Designing an antibody Fv against a SUKH-3 domain protein

The target is a SUKH-3 domain-containing protein from Actinomycetes.

Target sequence: MDLDVSSESRAALAAQGWTKDRSVDVSALIGRLEAVGFRVDDWMRGVLGSLVGIRVSPVNEDGVNFQNGDPFVVDPLAIGVRHFSEARELQDRFKVTFCPLGWWLCRSHVYFSTEGPVVASLPGVIWHVGSTLSEAIDMMLLGNRPLVRLLSEDGMESRDF

Starting Fv, with VH and VL each numbered sequentially: VH: EVHLLESGGNLVQPGGSLRLSCAASGFTISRRTMSWVRQAPGKGLEWVSGVNMPLNRIDYADAVKGRFTITRDNSKNTLYLQMNSLRAEDTAIYYCAKDYDEGSPKSLGSWGQGTLVTVSS VL: DIQMTQSPSSLSASVGDRVTITCQASQDTSGYLAWYQQKPGKAPELRIYDATDLVTGVPSRFSGSGSGTDFTFTISSLQPEDIATYYCQQAKGVPLTFGPGTKVDIK

Here is the predicted structure of the unmutated complex.
Amino acid sequence: MDLDVSSESRAALAAQGWTKDRSVDVSALIGRLEAVGFRVDDWMRGVLGSLVGIRVSPVNEDGVNFQNGDPFVVDPLAIGVRHFSEARELQDRFKVTFCPLGWWLCRSHVYFSTEGPVVASLPGVIWHVGSTLSEAIDMMLLGNRPLVRLLSEDGMESRDF
Amino acid sequence: EVHLLESGGNLVQPGGSLRLSCAASGFTISRRTMSWVRQAPGKGLEWVSGVNMPLNRIDYADAVKGRFTITRDNSKNTLYLQMNSLRAEDTAIYYCAKDYDEGSPKSLGSWGQGTLVTVSS
Amino acid sequence: DIQMTQSPSSLSASVGDRVTITCQASQDTSGYLAWYQQKPGKAPELRIYDATDLVTGVPSRFSGSGSGTDFTFTISSLQPEDIATYYCQQAKGVPLTFGPGTKVDIK
């Protein structure tokens, strides 16, 4: 699967063994996600097959937009199975079918969608990570934009993606 | 190696003020979630306050809102708890805690030894 | 706020016994539950995070299970060094809240 990411992001992924032709067998993983209630379409299956097992440390921990000492880790089972009620709340709130991707900044749980946003969720906080998967990957690897909060416990909610 | 050292616990009168310090080493506090947790003698654990620095978010338990202020000095890698208008029920050992690297930021993976605050006339 | 309860408040068991402690949350925790061990005179120590996952270096006799609002902490074969008070804690929302604790003694 070719990802429309920046050259810097492509290099960071490649340093961890990723190529556009990478295809891991995710049939058992998807079976487990579907058993708890996720709906994984063919595009989502392709994304997981390309990225599962990838771990990328942040390029710059002290970036001007925010500080990040946490890697982006593609491990959908680690977050999806134990935290399905979190995913259900996100789907209800944003009216989007989400698939778990892995974890990122502050151990937030990253969810992606076929035609909607990528979000990162913590208890009480939701970030907009990107409007597309490629934009979100650039954000998570490069910290190239300020963090956008879609929900916080005492902050304003945003309904725009 | 992660290490947290609390200090500043003392005997104070009701209505008094006290500032607790937590000196951190082995990690950078500006990248983590840090918490204060207290334990009254013979009692259970009570979360007091926390800061998630990437979120720029500070939270307080209702019992201490308006009286306690969490702050930090990143150049000294130190967390503080300013406690004002102290009451007898604030008597406790106060622990500083860091999140756990592999879990939710609200799981408390590393703890200091605690510092005792006694509020008594 | 999410209130936490624990059962039992205390127990005594023999070395080698299986020990089970339960914890209930007043609201769904979305799997964000932690277990702490506090030995007398010491700070608490995290043993289980995310309901089921062992902290690195924690002996395999410790385990956690459960989901939603109902959780169990198990010591499969109680050892003398396991004398402590055990607390559950929900890690979903602020304020963070702990169970009242379960004191575990030998014999």
């Amino acid at each position: 699967m070719d990802l429309d990411v920046s050259s810097e992001s492509r290099a960071a992924l490649a340093a961890q063994g990723w190529t556009k032709d990478r295809s891991v067998d995710v049939s058992a993983l998807i079976g487990r996600l579907e058993a708890v209630g996720f709906r994984v379409d063919d595009w989502m299956r392709g994304v997981l097959g390309s990225l599962v097992g990838i771990r990328v440390s942040p390029v710059n921990e002290d970036g001007v937009n925010f500080q990040n000492g946490d890697p982006f880790v593609v491990d959908p089972l680690a977050i999806g199975v134990r935290h399905f009620s979190e995913a259900r709340e996100l789907q209800d709130r944003f009216k989007v079918t989400f698939c778990p991707l892995g974890w990122w900044l502050c151990r937030s749980h990253v969810y992606f969608s076929t035609e909607g946003p990528v979000v990162a969720s913590l208890p009480g906080v939701i970030w907009h990570v990107g409007s597309t998967l490629s934009e979100a990957i650039d954000m998570m690897l490069l910290g190239n934009r300020p963090l956008v909060r879609l929900l916080s416990e005492d902050g304003m909610e945003s309904r725009d993606f | 190696e992660v290490h947290l050292l609390e200090s500043g616990g003392n005997l104070v009168q009701p209505g008094g003020s006290l500032r607790l310090s937590c000196a951190a080493s082995g990690f950078t506090i500006s990248r983590r979630t840090m918490s204060w947790v207290r334990q009254a003698p013979g009692k259970g654990l009570e979360w007091v306050s926390g800061v998630n620095m990437p979120l720029n978010r500070i939270d307080y338990a209702d019992a201490v809102k308006g009286r306690f202020t969490i702050t930090r000095d990143n150049s000294k890698n130190t967390l503080y708890l300013q406690m004002n208008s102290l009451r007898a029920e604030d008597t406790a050992i106060y622990y500083c805690a860091k999140d756990y690297d592999e879990g939710s930021p609200k799981s408390l993976g590393s703890w200091g030894q605690g510092t005792l605050v006694t509020v008594s006339s | 706020d999410i209130q936490m309860t624990q059962s039992p408040s205390s127990l005594s068991a023999s070395v080698g016994d299986r020990v089970t402690i339960t914890c209930q949350a007043s609201q769904d925790t979305s799997g964000y539950l932690a277990w702490y061990q506090q030995k007398p005179g010491k700070a608490p120590e995290l043993r289980i995070y995310d309901a089921t996952d062992l902290v690195t270096g924690v002996p395999s006799r410790f385990s956690g299970s459960g989901s939603g609002t109902d959780f169990t902490f198990t010591i499969s074969s109680l050892q003398p060094e396991d004398i402590a008070t055990y607390y559950c804690q929900q890690a979903k929302g602020v304020p963070l809240t702990f169970g009242p604790g379960t004191k575990v003694d030998i014999k």

All structures, and all verdicts on whether a mutation strengthens, weakens or maintains binding, are computed rather than measured.

1. What happens with VH N52→L, VH E102→K and VL Y32→T, where N52 grazes target C106 and L122, E102 forms a salt bridge and a backbone hydrogen bond with target R107, and Y32 rests against target H83, E86, H109 and P123? The variant is predicted to bind far worse, so the starting design remains the running best. No reliable pose emerges. Losing the well-packed aromatic ring is a plausible cause, but the three effects cannot be separated.

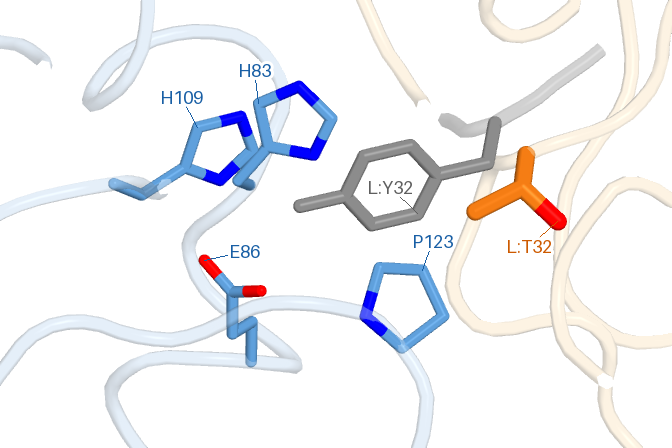
VL Y32→T beside target H83, E86, H109 and P123, with the old side chain gray, the new one orange and target residues blue. These views use one predicted model apiece and draw its polar contacts as dashes; the description keeps to bonds found in a majority of the models.

2. VH R31 forms salt bridges with target E61 and D62, and VH G103 just reaches target R107, so what do R31→E and G103→V do together? They are expected to hurt greatly and are dropped. The complex cannot be modelled with confidence. Glutamate is probably repelled by the two acidic residues, and valine may distort a loop that relies on glycine's flexibility.

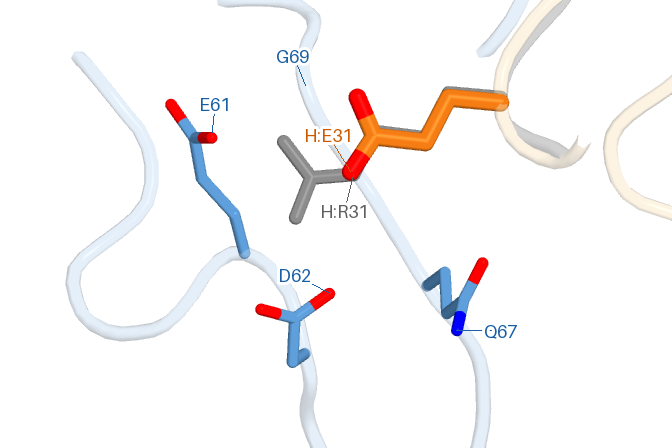
VH R31→E near target E61, D62, Q67 and G69, with the variant laid onto the earlier design's pose.

3. How do VH M53→F and VH K106→R fare, given that M53 has no lasting contact and K106 hydrogen-bonds to the backbone of target P123? This variant is predicted to bind far better and becomes the running best. F53 lies against target Q67 and C106, while R106 leans on P123 and forms a salt bridge with target E153. Nearby, VH P54 shifts to target W127 and VH L55 to target R149. The ring likely fills unused space and arginine's reach likely allows the charge pairing, though either could account for most of the gain.

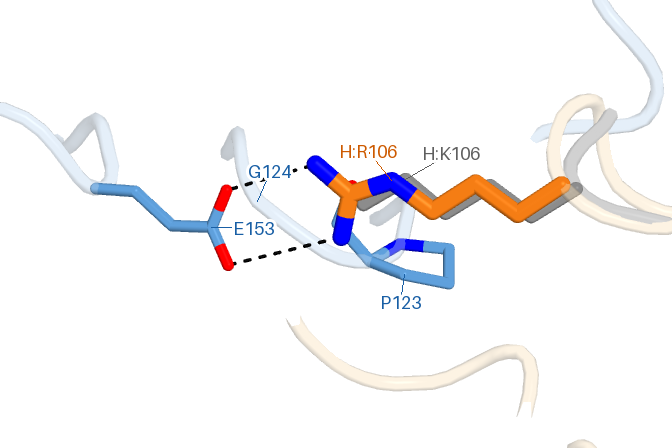
VH K106→R with target P123, G124 and E153.

4. What follows from VL S30→H, replacing a serine that hydrogen-bonds to target S85 and, through its backbone, to target H83? The mutation is expected to help and is carried forward. Histidine keeps the backbone bond and settles against target S85, E86 and E89, so broader coverage of this helix is the likely benefit. Target E89 also loses both an unfavorable approach by VL D28 and a salt bridge with VL K92.

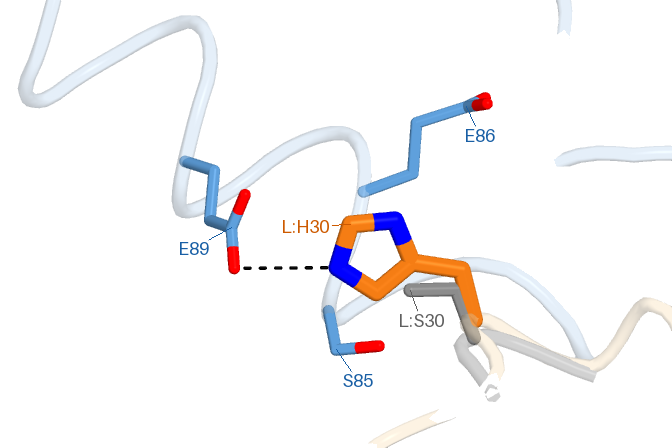
VL S30→H with target S85, E86 and E89.

5. VH R57 lies along target E153 and D154, forming a salt bridge with the latter, so what is the effect of R57→G? Predicted binding is about the same, and the running best stands. Glycine makes no steady contact, while VH L55 picks up target L147. The arginine's contacts may be worth little, as is common for charge pairs that compete with water.

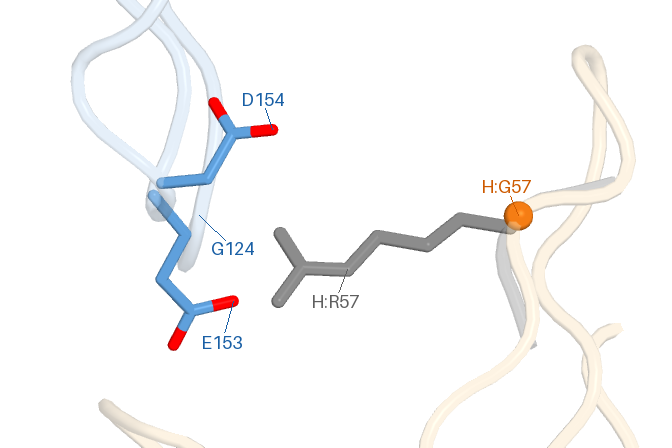
VH R57→G with target G124, E153 and D154.

6. What if VH R57→G, removing that same partner of target E153 and D154, comes with VL D28→A and VL T52→F, where D28 hydrogen-bonds to target S85 and T52 brushes target R82? The combination is predicted to bind worse and is set aside. G57 only skims target D160, A28 has no steady partner, and F52 packs against R82. Since R57→G alone is neutral, suspicion falls on the lost D28 bond or the bulk of phenylalanine.

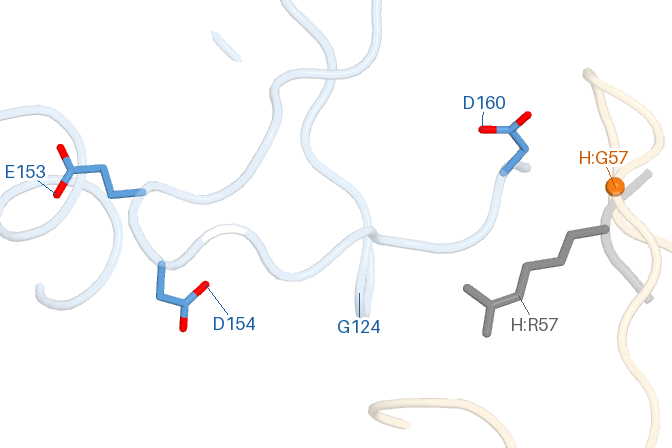
VH R57→G with target G124, E153, D154 and D160.

7. What comes of VH D99→E, VL T52→A and VL G93→S, when D99 has no stable contact and T52 and G93 only graze target R82 and E153, respectively? Together they are expected to help, and all three enter the running best. E99 forms a salt bridge with target R107, which now hydrogen-bonds to the backbones of VH Y100, D101 and G103 instead of VH E102. A52 fits against R82, and S93 remains marginal. Glutamate's extra methylene may let the loop close around R107, although its contribution is not isolated.

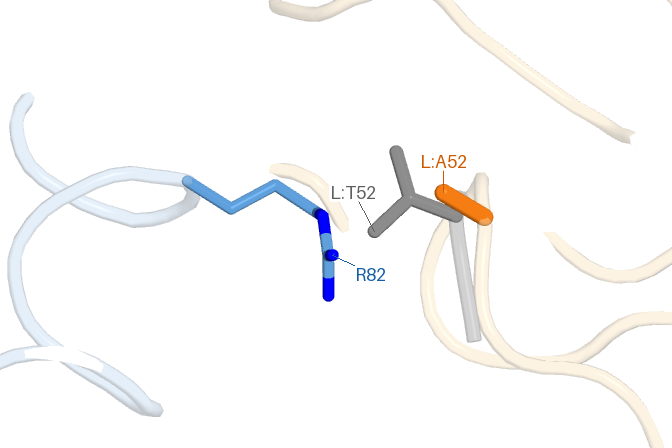
VL T52→A with target R82.

8. How does the design respond to VH L55→I, VH S104→A and VL Y32→H, where L55 rests on target R149, S104 skims target P123, and Y32 sits among target H83, E86, H109 and P123? It is predicted to bind much worse, and none of the three is kept. I55 still meets R149, A104 makes no steady contact, and H32 retains only P123. Several bonds to target R107 also disappear, including the VH E99 salt bridge. The smaller, more polar histidine probably fills the tyrosine's site poorly, though the VH mutations may share the blame.

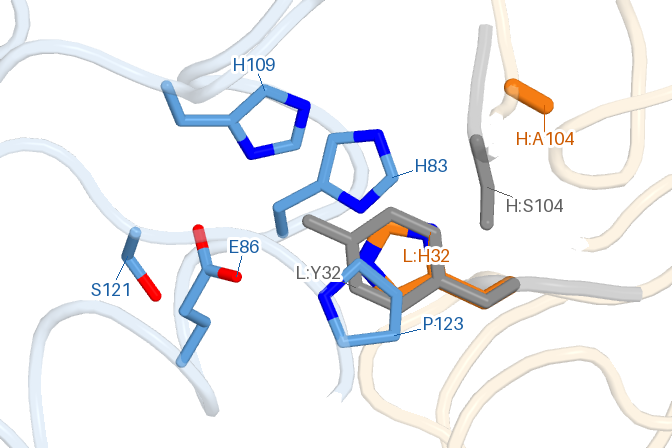
VL Y32→H and VH S104→A with target H83, E86, H109, S121 and P123.

9. The backbones of VH G103 and VL V94 hydrogen-bond to target R107 and E153, respectively, so what do G103→W and V94→K bring? The pair is expected to hurt severely and is discarded. Neither new residue holds a contact, and VH F53 and P54 come away from target Q67, C106 and W127. Tryptophan may be too large for the loop around R107, which would fit the earlier variant containing G103→V, but neither glycine mutation is tested alone.

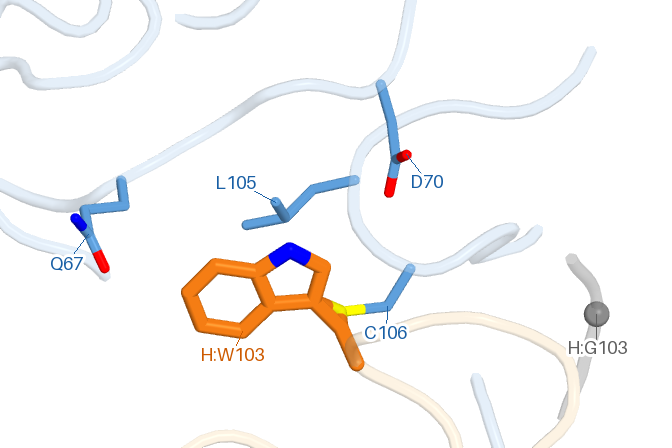
VH G103→W near target Q67, D70, L105 and C106, with the old binder laid onto the new pose.

10. What does VH R31→K do at a position that now forms a salt bridge with target D62? It leaves predicted binding essentially unchanged, so arginine stays. Lysine pairs with both target E61 and D62 and touches target Q67, while VL H30 loses its packing with target E89. Either positive side chain seems to suit this acidic loop.

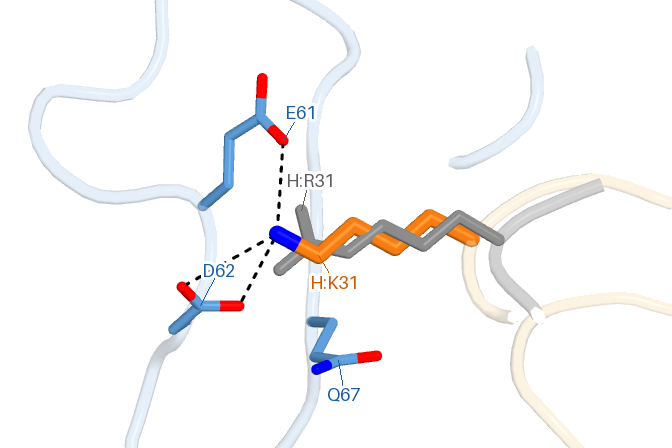
VH R31→K with target E61, D62 and Q67.

11. VL Y32 hydrogen-bonds to target E86 and H109 besides packing against them, so how does Y32→F turn out? The variant is predicted to bind about as well, and the running best keeps tyrosine. Phenylalanine loses both hydrogen bonds but preserves the packing with target H83, E86, H109 and P123. This suggests that the six-membered ring matters more than the hydroxyl, consistent with the poor showing of the variants carrying threonine or histidine.

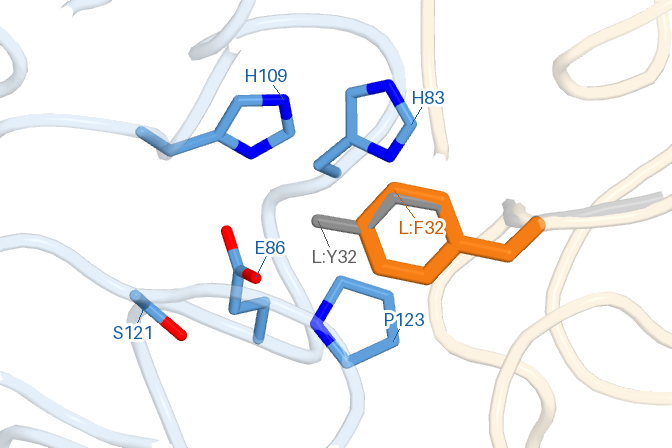
VL Y32→F with target H83, E86, H109, S121 and P123.

12. What results from VH R106→Y with VL D28→W, where R106 contacts target P123 and pairs with target E153, and D28 hydrogen-bonds to target S85? The variant is predicted to bind far worse and goes no further. Y106 still touches P123, and W28 both bonds to and packs against S85, but E153 loses its salt bridges to VH positions 106 and 57. Leaving that acid unpaired is the likeliest cost, though a penalty from tryptophan cannot be excluded.

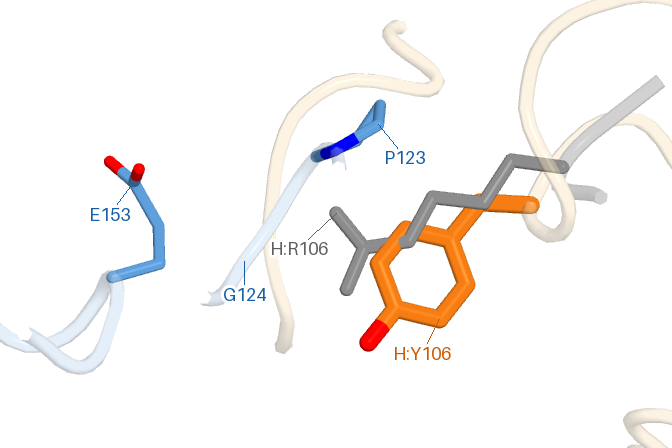
VH R106→Y with target P123, G124 and E153.

13. What about VH E102→K on its own, now that E102 lies only at the fringe of target R107? It is expected to make little difference and is not adopted. Lysine is equally peripheral, and VH R32 comes near the like-charged R107 without evident cost. With VH E99 supplying the salt bridge, the charge at 102 is probably dispensable. That need not hold in the starting design, where E102 makes the bridge itself.

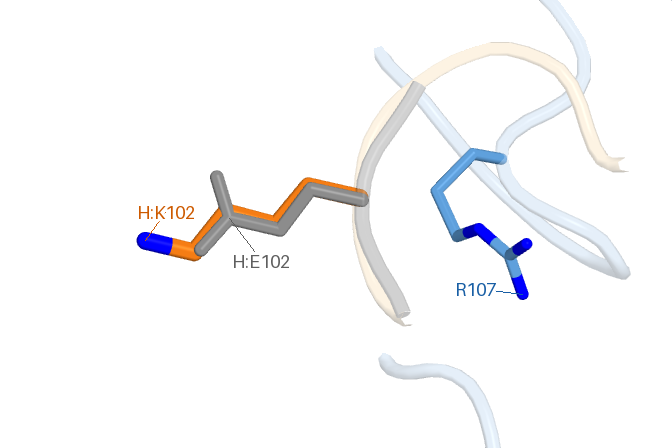
VH E102→K with target R107.

14. VH R57 now contacts target E153 and D154, with a salt bridge to E153 and a hydrogen bond to the backbone of target G124, so where does R57→N lead? Predicted binding holds roughly level, and the running best is unchanged. Asparagine finds no lasting partner. The contacts alone do not explain this tolerance, but it agrees with the result for R57→G.

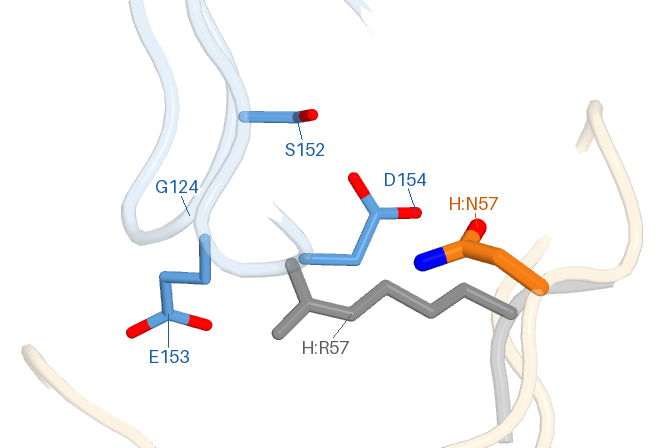
VH R57→N with target G124, S152, E153 and D154.

The overall best is variant 7, which carries VH M53→F, D99→E and K106→R with VL S30→H, T52→A and G93→S. It is predicted to bind far better than the starting design, and its interface is modelled with confidence.

Final sequence: VH: EVHLLESGGNLVQPGGSLRLSCAASGFTISRRTMSWVRQAPGKGLEWVSGVNFPLNRIDYADAVKGRFTITRDNSKNTLYLQMNSLRAEDTAIYYCAKEYDEGSPRSLGSWGQGTLVTVSS VL: DIQMTQSPSSLSASVGDRVTITCQASQDTHGYLAWYQQKPGKAPELRIYDAADLVTGVPSRFSGSGSGTDFTFTISSLQPEDIATYYCQQAKSVPLTFGPGTKVDIK

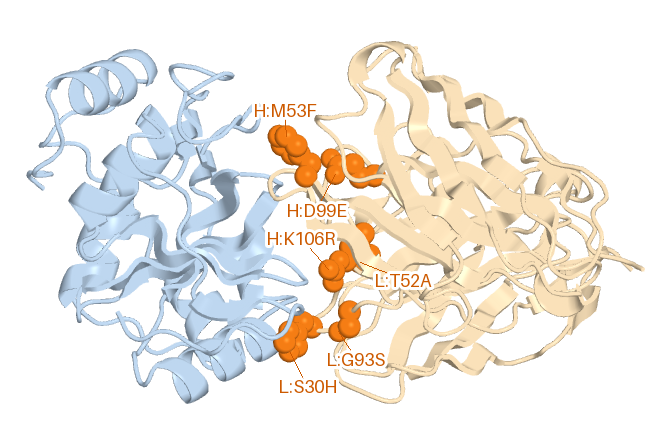
The whole final complex, with the target pale blue, the binder pale orange and side chains that differ from the start as orange spheres.

The predictions favor a binder that meets this target's charges with opposite ones: arginine at VH 106 for target E153, glutamate at VH 99 for target R107, and arginine or lysine at VH 31 for target E61 and D62. The VH backbone at 100, 101 and 103 also holds R107, while VL D53 pairs with target R82 beside a small alanine at VL 52.

They also favor well-fitted rings: tyrosine or phenylalanine at VL 32 among target H83, E86, H109 and P123, histidine at VL 30 along the target helix, and phenylalanine at VH 53 against target Q67 and C106. VH 57 appears tolerant, as does VH 102 once E99 is present.

The predictions argue against an acid at VH 31, a bulky replacement for VH G103, loss of the positive charge at VH 106, a smaller polar residue at VL 32, and VL D28→A combined with T52→F. Each of these warnings rests on variants with several mutations, so the blame on any one position remains an inference.